Designing a nanobody against a PAAR domain-containing protein

The target is a PAAR domain-containing protein from Actinomycetes.

Target sequence: MGKPVARMNDPVTGTDIHIVLVPSATGTVPTPLPHPYAGRIVGGCVTSVLVNGQPVAVDGSTSQLNSPHIPQGGSFSRPPTGTGRVVAGPCRVLAGGQRLACLGDQVITCNDPVDAPTSTITAASTNVVAG

Starting nanobody, numbered sequentially along the chain: QVQLQESGGGLVQAGGSLRLSCAASGSTSSIAIRGWYRQAPGKEREFVAGIFSGGLTYYADSVKGRFTISRDNDTVYLQMNSLKPEDTAVYYCAALTRLSRRTLTYYHYWGQGTQVTVSS

Predicted starting complex, target first:
Amino acid sequence: MGKPVARMNDPVTGTDIHIVLVPSATGTVPTPLPHPYAGRIVGGCVTSVLVNGQPVAVDGSTSQLNSPHIPQGGSFSRPPTGTGRVVAGPCRVLAGGQRLACLGDQVITCNDPVDAPTSTITAASTNVVAG
Amino acid sequence: QVQLQESGGGLVQAGGSLRLSCAASGSTSSIAIRGWYRQAPGKEREFVAGIFSGGLTYYADSVKGRFTISRDNDTVYLQMNSLKPEDTAVYYCAALTRLSRRTLTYYHYWGQGTQVTVSS
């Protein structure tokens, strides 16, 4: 039926791949390694529409890591931004001209070589749903 | 020390398949991550596929959907399907060993390489 509506501060979780420079006998090796993404929606929400007192999230809302990625004993080839961008599903409901974001929608989070939809919105409103 | 030995390379027609194997020996209990890299003549060695703790796999975009990495004990496999001439390269098995839990430091070991040639 409908899905719980996502809001500012709702959690975003997944796994980012970042390239770490790992030592070897012949120097460092650029190595893709998994890094847990645990963040929350922080911006690009529609302040005129509140769900449980929080601005509703929409297509294009932004997320941020709660704590920076740690480069697993090496150094990052490219500093992770910690950012994410919500890709709302095919919901018919609009807020501020944008599709509402819901539980389970993909989030394009920082990844190497390019950002990728490796994260999702993992909790949302318990009592407001949208189709 | 960790020793890695690849096998299974060869000559194959475009559209064909090969299965590479990589046996690990020595201090294998220290290996945390296994993977495959490749190097074409005149190019830098590039990542192909990795298999991480918990069974998570990751693939370079150029091989996603065509190659499958898998692991059986100390042997890692790379199943290569729908091969293209641009897949021609020396394929290297890789292992990352955990040097220190305190700093989460890894060290990267290589095999000797196995040639894969895809004719058009």

Nothing here is measured: the structures and the effects on binding all come from computational prediction.

The starting nanobody is our initial reference, and the first edit is L56D, in CDR2, where the binder's Leu56 rests against the target's Pro34. With L56D, the binder is predicted to grip the target worse. Asp56 makes no lasting contact, and two others disappear: binder Tyr58 with target Pro32, and binder Leu96 with target Thr31. A short, charged side chain is probably a poor partner for the nonpolar proline ring. Leu56 stays.

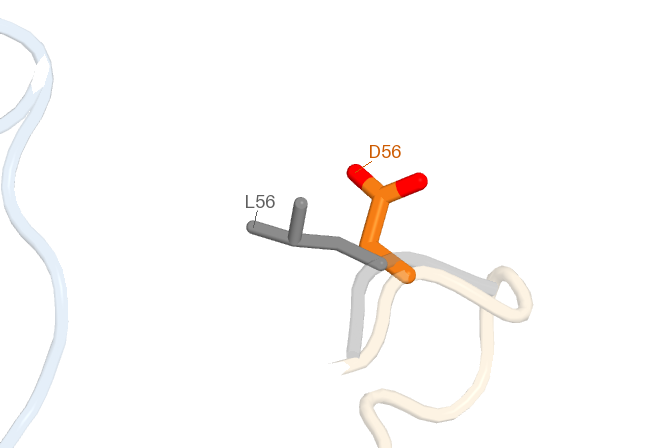
The L56D site with the old binder laid onto the new pose and no target residue near enough to draw; close-ups show the old side chain in gray, the new in orange and target residues in blue. In every panel, a dashed line is a polar contact in that particular model; a bond that most other predictions lack is treated as absent in the text.

Y106F removes the hydroxyl from Tyr106, a CDR3 residue that lies against the target's Gln72. The edit is worth a look because it hardly moves predicted binding. Phe106 still meets Gln72 and also touches the target's Leu33 and Gly73. The hydroxyl appears dispensable, but the added contacts bring no clear gain, so the reference is unchanged.

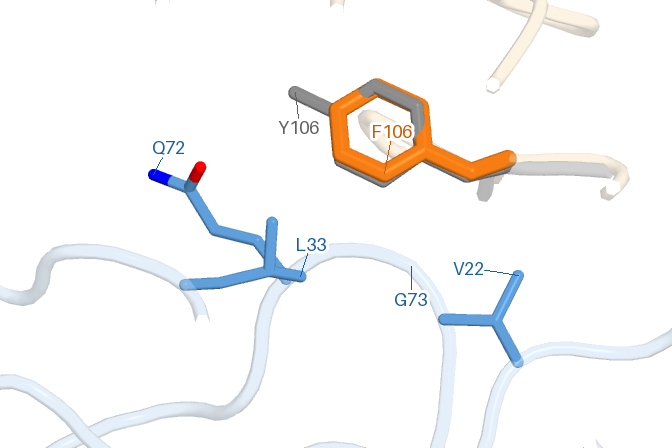
Y106F beside target residues Val22, Leu33, Gln72 and Gly73.

In CDR2, Y58R replaces a tyrosine that sits against the target's Ile17 and Pro32. What Y58R does, in the prediction, is reduce binding sharply. The variant has no reliable placement on the target, so we cannot read its contacts. A broad ring plausibly covers these nonpolar residues better than a flexible, charged chain can. We keep Tyr58.

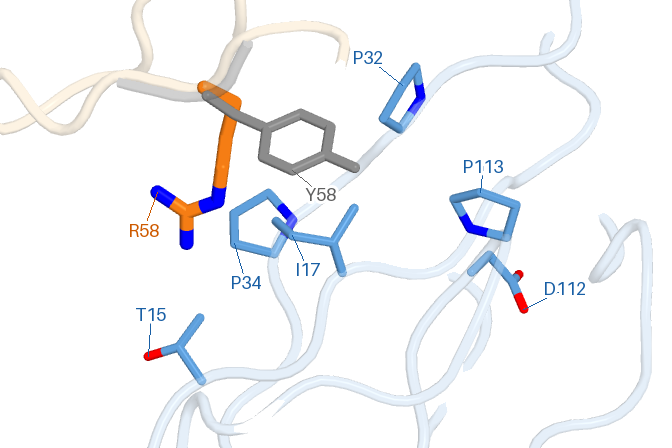
Y58R laid onto the reference pose, with target residues including Ile17, Pro32 and Asp112.

Y106A cuts the binder's Tyr106 down to a methyl group, removing the ring that meets the target's Gln72. It would seem that Y106A leaves predicted affinity far lower. No trustworthy bound arrangement emerges. Since phenylalanine is tolerated here, the likely problem is the loss of side-chain bulk and reach. The edit is dropped.

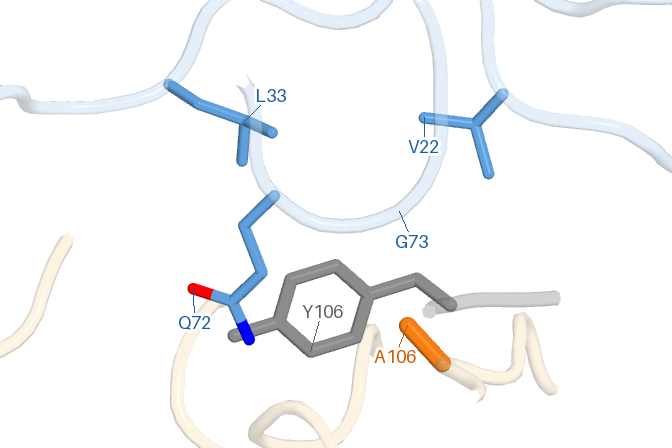
Y106A with the target's Val22, Leu33, Gln72 and Gly73.

The binder's Phe52, in CDR2, leans on the target's Pro34, and F52L exchanges its ring for a branched aliphatic group. Here the predicted call is reduced binding. Where the variant sits is uncertain. Aromatic faces often stack well against proline, and leucine, though also hydrophobic, may be unable to reproduce that fit. Phe52 remains.

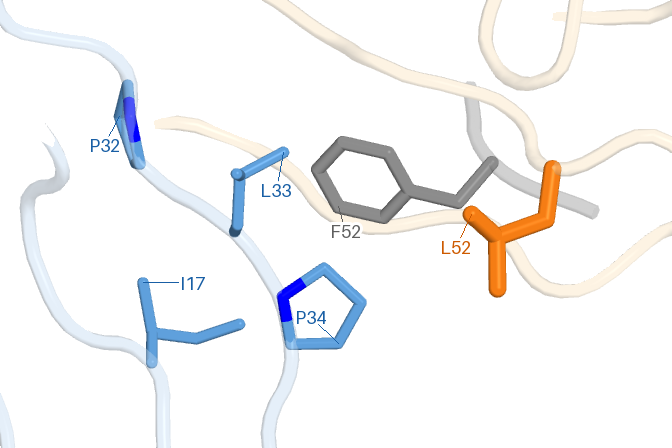
F52L near target residues Ile17, Pro32, Leu33 and Pro34.

F52E puts a carboxylate in place of the same binder ring, next to the target's Pro34. After F52E, the binder is expected to bind much more loosely. Again the complex cannot be modelled with confidence. Glutamate gives up the hydrophobic character that leucine retains, and burying its charge would be costly, which may explain the larger loss. The reference stands.

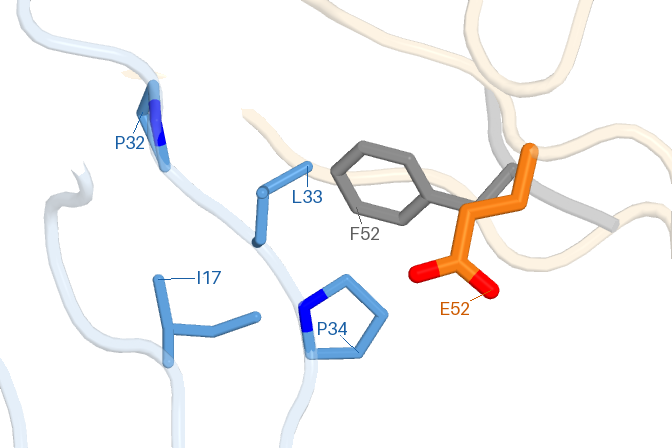
F52E laid onto the reference pose, with the target's Ile17, Pro32, Leu33 and Pro34.

L104Q alters a CDR3 residue that makes two kinds of contact: the Leu104 side chain touches the target's Gln72, while its backbone hydrogen-bonds to the backbone of the target's Gly73. With L104Q, the modelled grip is about the same. Gln104 loses the packing but keeps the hydrogen bond. This suggests that the leucine side chain adds little, and it illustrates how a backbone bond can survive a change of residue. The edit is not carried forward.

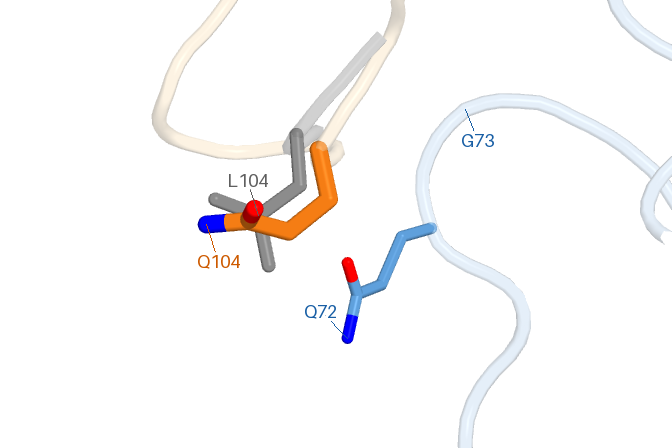
L104Q alongside target residues Gln72 and Gly73.

Y107W enlarges the ring at CDR3 position 107, where tyrosine lies along the target's Pro23 and Ser24 and hydrogen-bonds to the backbone of its Ala25. This edit deserves a look because it impairs predicted binding. Trp107 touches all of those residues, but the hydrogen bond is gone. That loss could matter, or the bulky, rigid indole may fit awkwardly; this variant cannot separate the two. We set it aside.

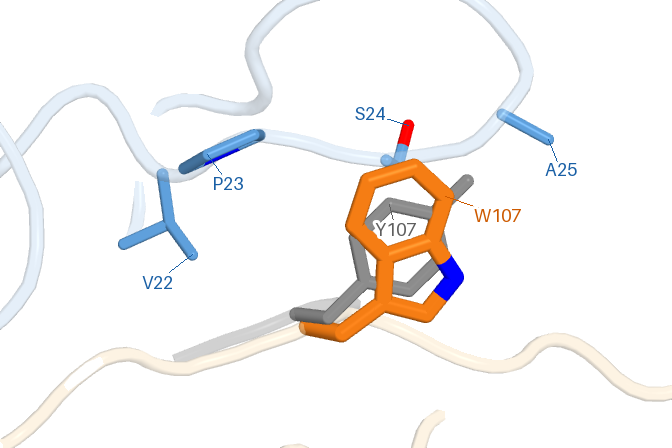
Y107W with the target's Val22, Pro23, Ser24 and Ala25.

T103S removes a methyl group from Thr103, a CDR3 residue that only grazes the target's Gly73. What T103S does, basically, is leave computed binding as it was. Ser103 has no persistent contact with the target, and there was probably little to lose at so marginal a position. The reference keeps threonine.

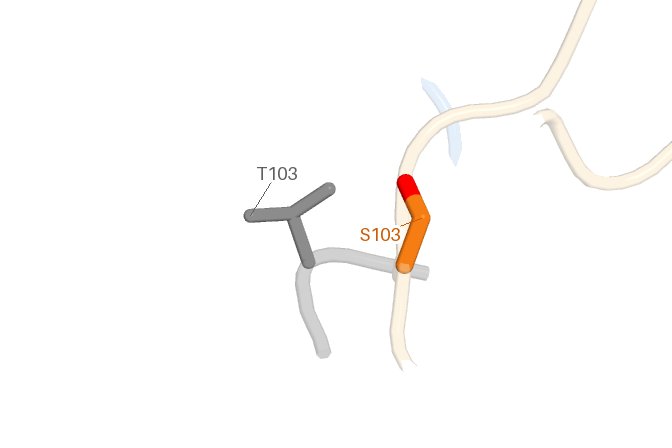
The T103S site, with no target residue close enough to be drawn.

L56M gives the binder a longer, unbranched side chain where Leu56 meets the target's Pro34. It would seem that L56M leaves predicted affinity where it was. Met56 holds the Pro34 contact and also reaches the target's Thr15. Set beside the aspartate variant, this suggests that nonpolar character matters more here than exact shape. With no clear gain, leucine stays.

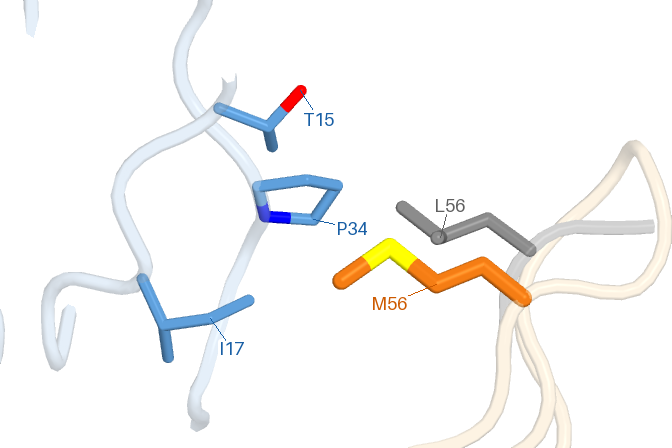
L56M near target residues Thr15, Ile17 and Pro34.

L56K replaces the same binder leucine, beside the target's Pro34, with a long chain ending in a positive charge. The predicted call for L56K is greatly reduced binding. The variant finds no dependable position on the target. Lysine resembles methionine in being long and flexible, so its charge is the likely difficulty, and charges of both signs have now fared poorly here. The edit is discarded.

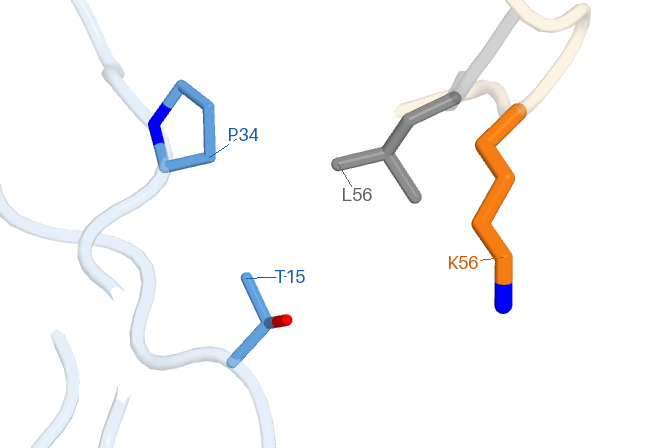
L56K with the target's Thr15 and Pro34.

F52H swaps the binder's phenyl ring, which rests on the target's Pro34, for a smaller and more polar imidazole. After F52H, the binder is predicted to bind far more loosely. Its placement is too uncertain to give contacts. Aromaticity alone seems insufficient: leucine costs less than either histidine or glutamate, which points to hydrophobicity as the first requirement. Phe52 is retained.

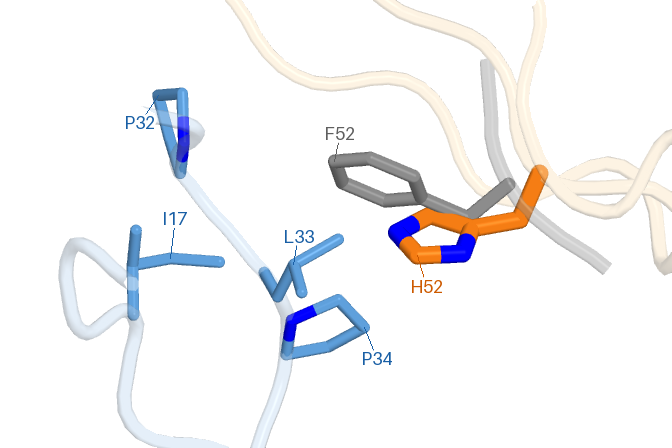
F52H laid onto the reference pose, beside target residues Ile17, Pro32, Leu33 and Pro34.

Y107R puts arginine in place of the CDR3 tyrosine that contacts the target's Pro23 and Ser24 and bonds to the Ala25 backbone. With Y107R, the binder is predicted to grip the target better. Arg107 itself makes no steady contact, but the interface shifts around it. Binder Ile33 now meets target Leu33, and binder His108 packs against target Thr31, which binder Leu96 no longer touches. His108 also loses its backbone hydrogen bond to the target's Pro23.

Perhaps releasing position 107 lets CDR3 settle more favorably, whereas tyrosine and tryptophan both hold it against the target. The contacts do not establish this, although they do show that the Ala25 bond can be spared. The Y107R variant becomes the reference.

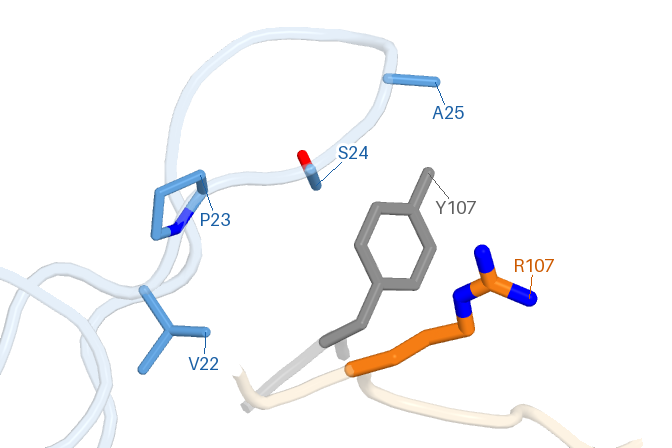
Y107R with target residues Val22, Pro23, Ser24 and Ala25.

H108N changes the neighboring CDR3 residue. In the new reference, His108 nestles against the target's Val22, Val29 and Thr31, and hydrogen-bonds to Thr31. The edit merits a look because it severely impairs predicted binding. No convincing complex is obtained. Asparagine can mimic some of histidine's hydrogen bonding, so the ring's size and flat packing surface may be what is missed. His108 stays.

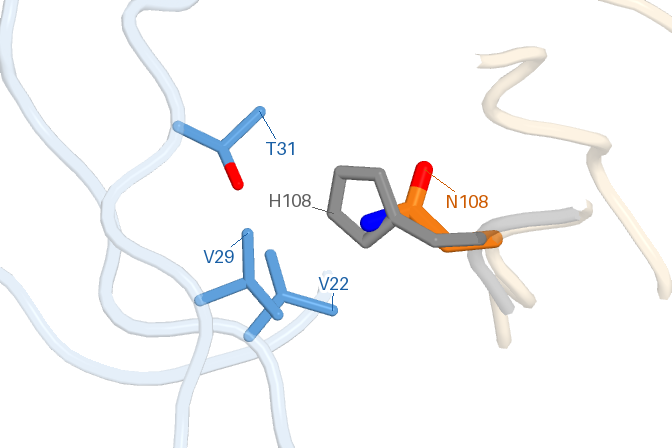
H108N laid onto the reference pose, with the target's Val22, Val29 and Thr31.

Y58D introduces a short acidic residue in CDR2, where Tyr58 covers the target's Ile17 and Pro32 and, in this reference, hydrogen-bonds to the backbone of its Asp112. What Y58D does is cut computed binding steeply. The bound geometry is unresolved. Aspartate probably cannot supply the packing or span the distance to that backbone, and Asp112 might repel it. Since arginine also does badly here, loss of the ring is the simpler explanation. The reference is unchanged.

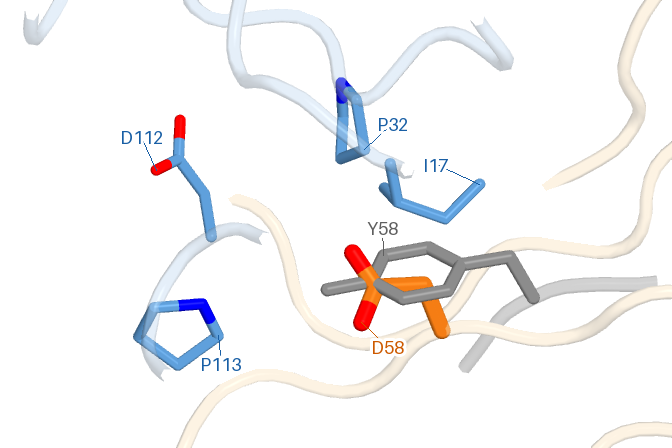
Y58D near target residues Ile17, Pro32, Asp112 and Pro113.

Y106R places a second arginine beside the binder's Arg107. The tyrosine it replaces lies against the target's Gln72 and Gly73 and hydrogen-bonds to Gln72. It would seem that Y106R leaves predicted affinity higher. Arg106 keeps only the Gly73 contact, while the binder's Leu99 now packs against Gln72, and binder Ile33 parts from target Leu33.

Tyrosine, phenylalanine and arginine all serve at this position where alanine does not, which suggests a need for a large side chain, aromatic or otherwise. No salt bridge appears, so the contacts give no grounds for crediting the charge. The reference now carries Y106R+Y107R.

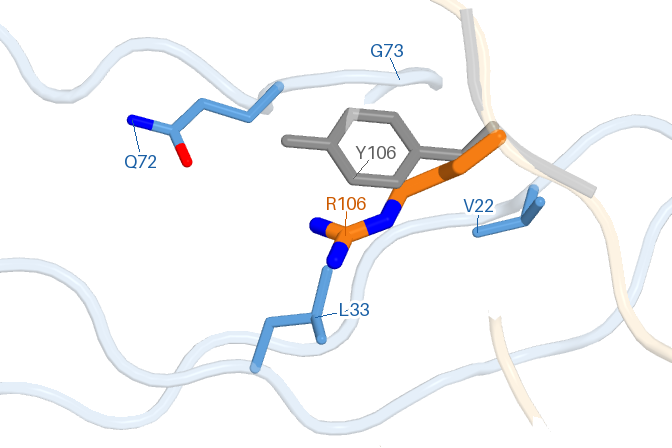
Y106R beside the target's Val22, Leu33, Gln72 and Gly73.

L99I moves the branch point of Leu99, the CDR3 side chain now touching the target's Gln72. The predicted call is essentially no change in binding. Ile99 keeps that contact and adds the target's Gly73. The two isomers appear to offer similarly useful nonpolar surface, and the edit is not adopted.

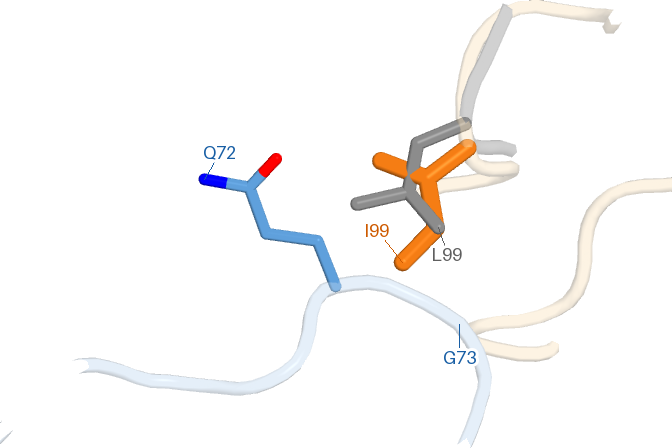
L99I with target residues Gln72 and Gly73.

The best design overall is the starting nanobody with Y106R+Y107R. It is predicted to bind far better than the start, although confidence in its modelled interface is only moderate.

Final sequence: QVQLQESGGGLVQAGGSLRLSCAASGSTSSIAIRGWYRQAPGKEREFVAGIFSGGLTYYADSVKGRFTISRDNDTVYLQMNSLKPEDTAVYYCAALTRLSRRTLTRRHYWGQGTQVTVSS

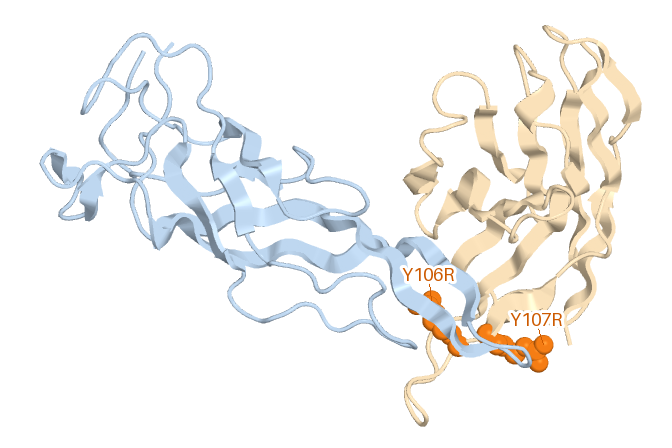
The whole final complex, with the target in pale blue, the binder in pale orange and the side chains changed by Y106R+Y107R as orange spheres.

What the predictions favor against this target is nonpolar and aromatic cover for its exposed prolines, valines and isoleucine. In CDR2, that means Phe52 on the target's Pro34, and Tyr58 on its Ile17 and Pro32 with a hydrogen bond to the Asp112 backbone. Binder position 56 does best with leucine or methionine, even though it has no steady contact in the final model. The framework also takes part, though no edit tests it: Tyr37 and Trp110 meet the target's Val29, Tyr37 bonds to its Pro30 backbone, and Phe47 rests on its Pro32.

In CDR3, the predictions favor keeping His108 against the target's Val22, Val29 and Thr31, with leucine or isoleucine at binder position 99 beside the target's Gln72. Binder position 106 needs a large side chain near the target's Gly73; arginine does best, though it is tried only in the presence of Arg107. At position 107, an arginine with no steady contact is preferred to either aromatic residue tried, a reminder that more contacts need not mean stronger predicted binding. Positions 103 and 104 tolerate the edits made there.

The changes to avoid in the binder, according to these predictions, are charge at 56 or 58, a polar or smaller side chain at 52, truncation at 106, tryptophan at 107 and asparagine in place of the ring at 108.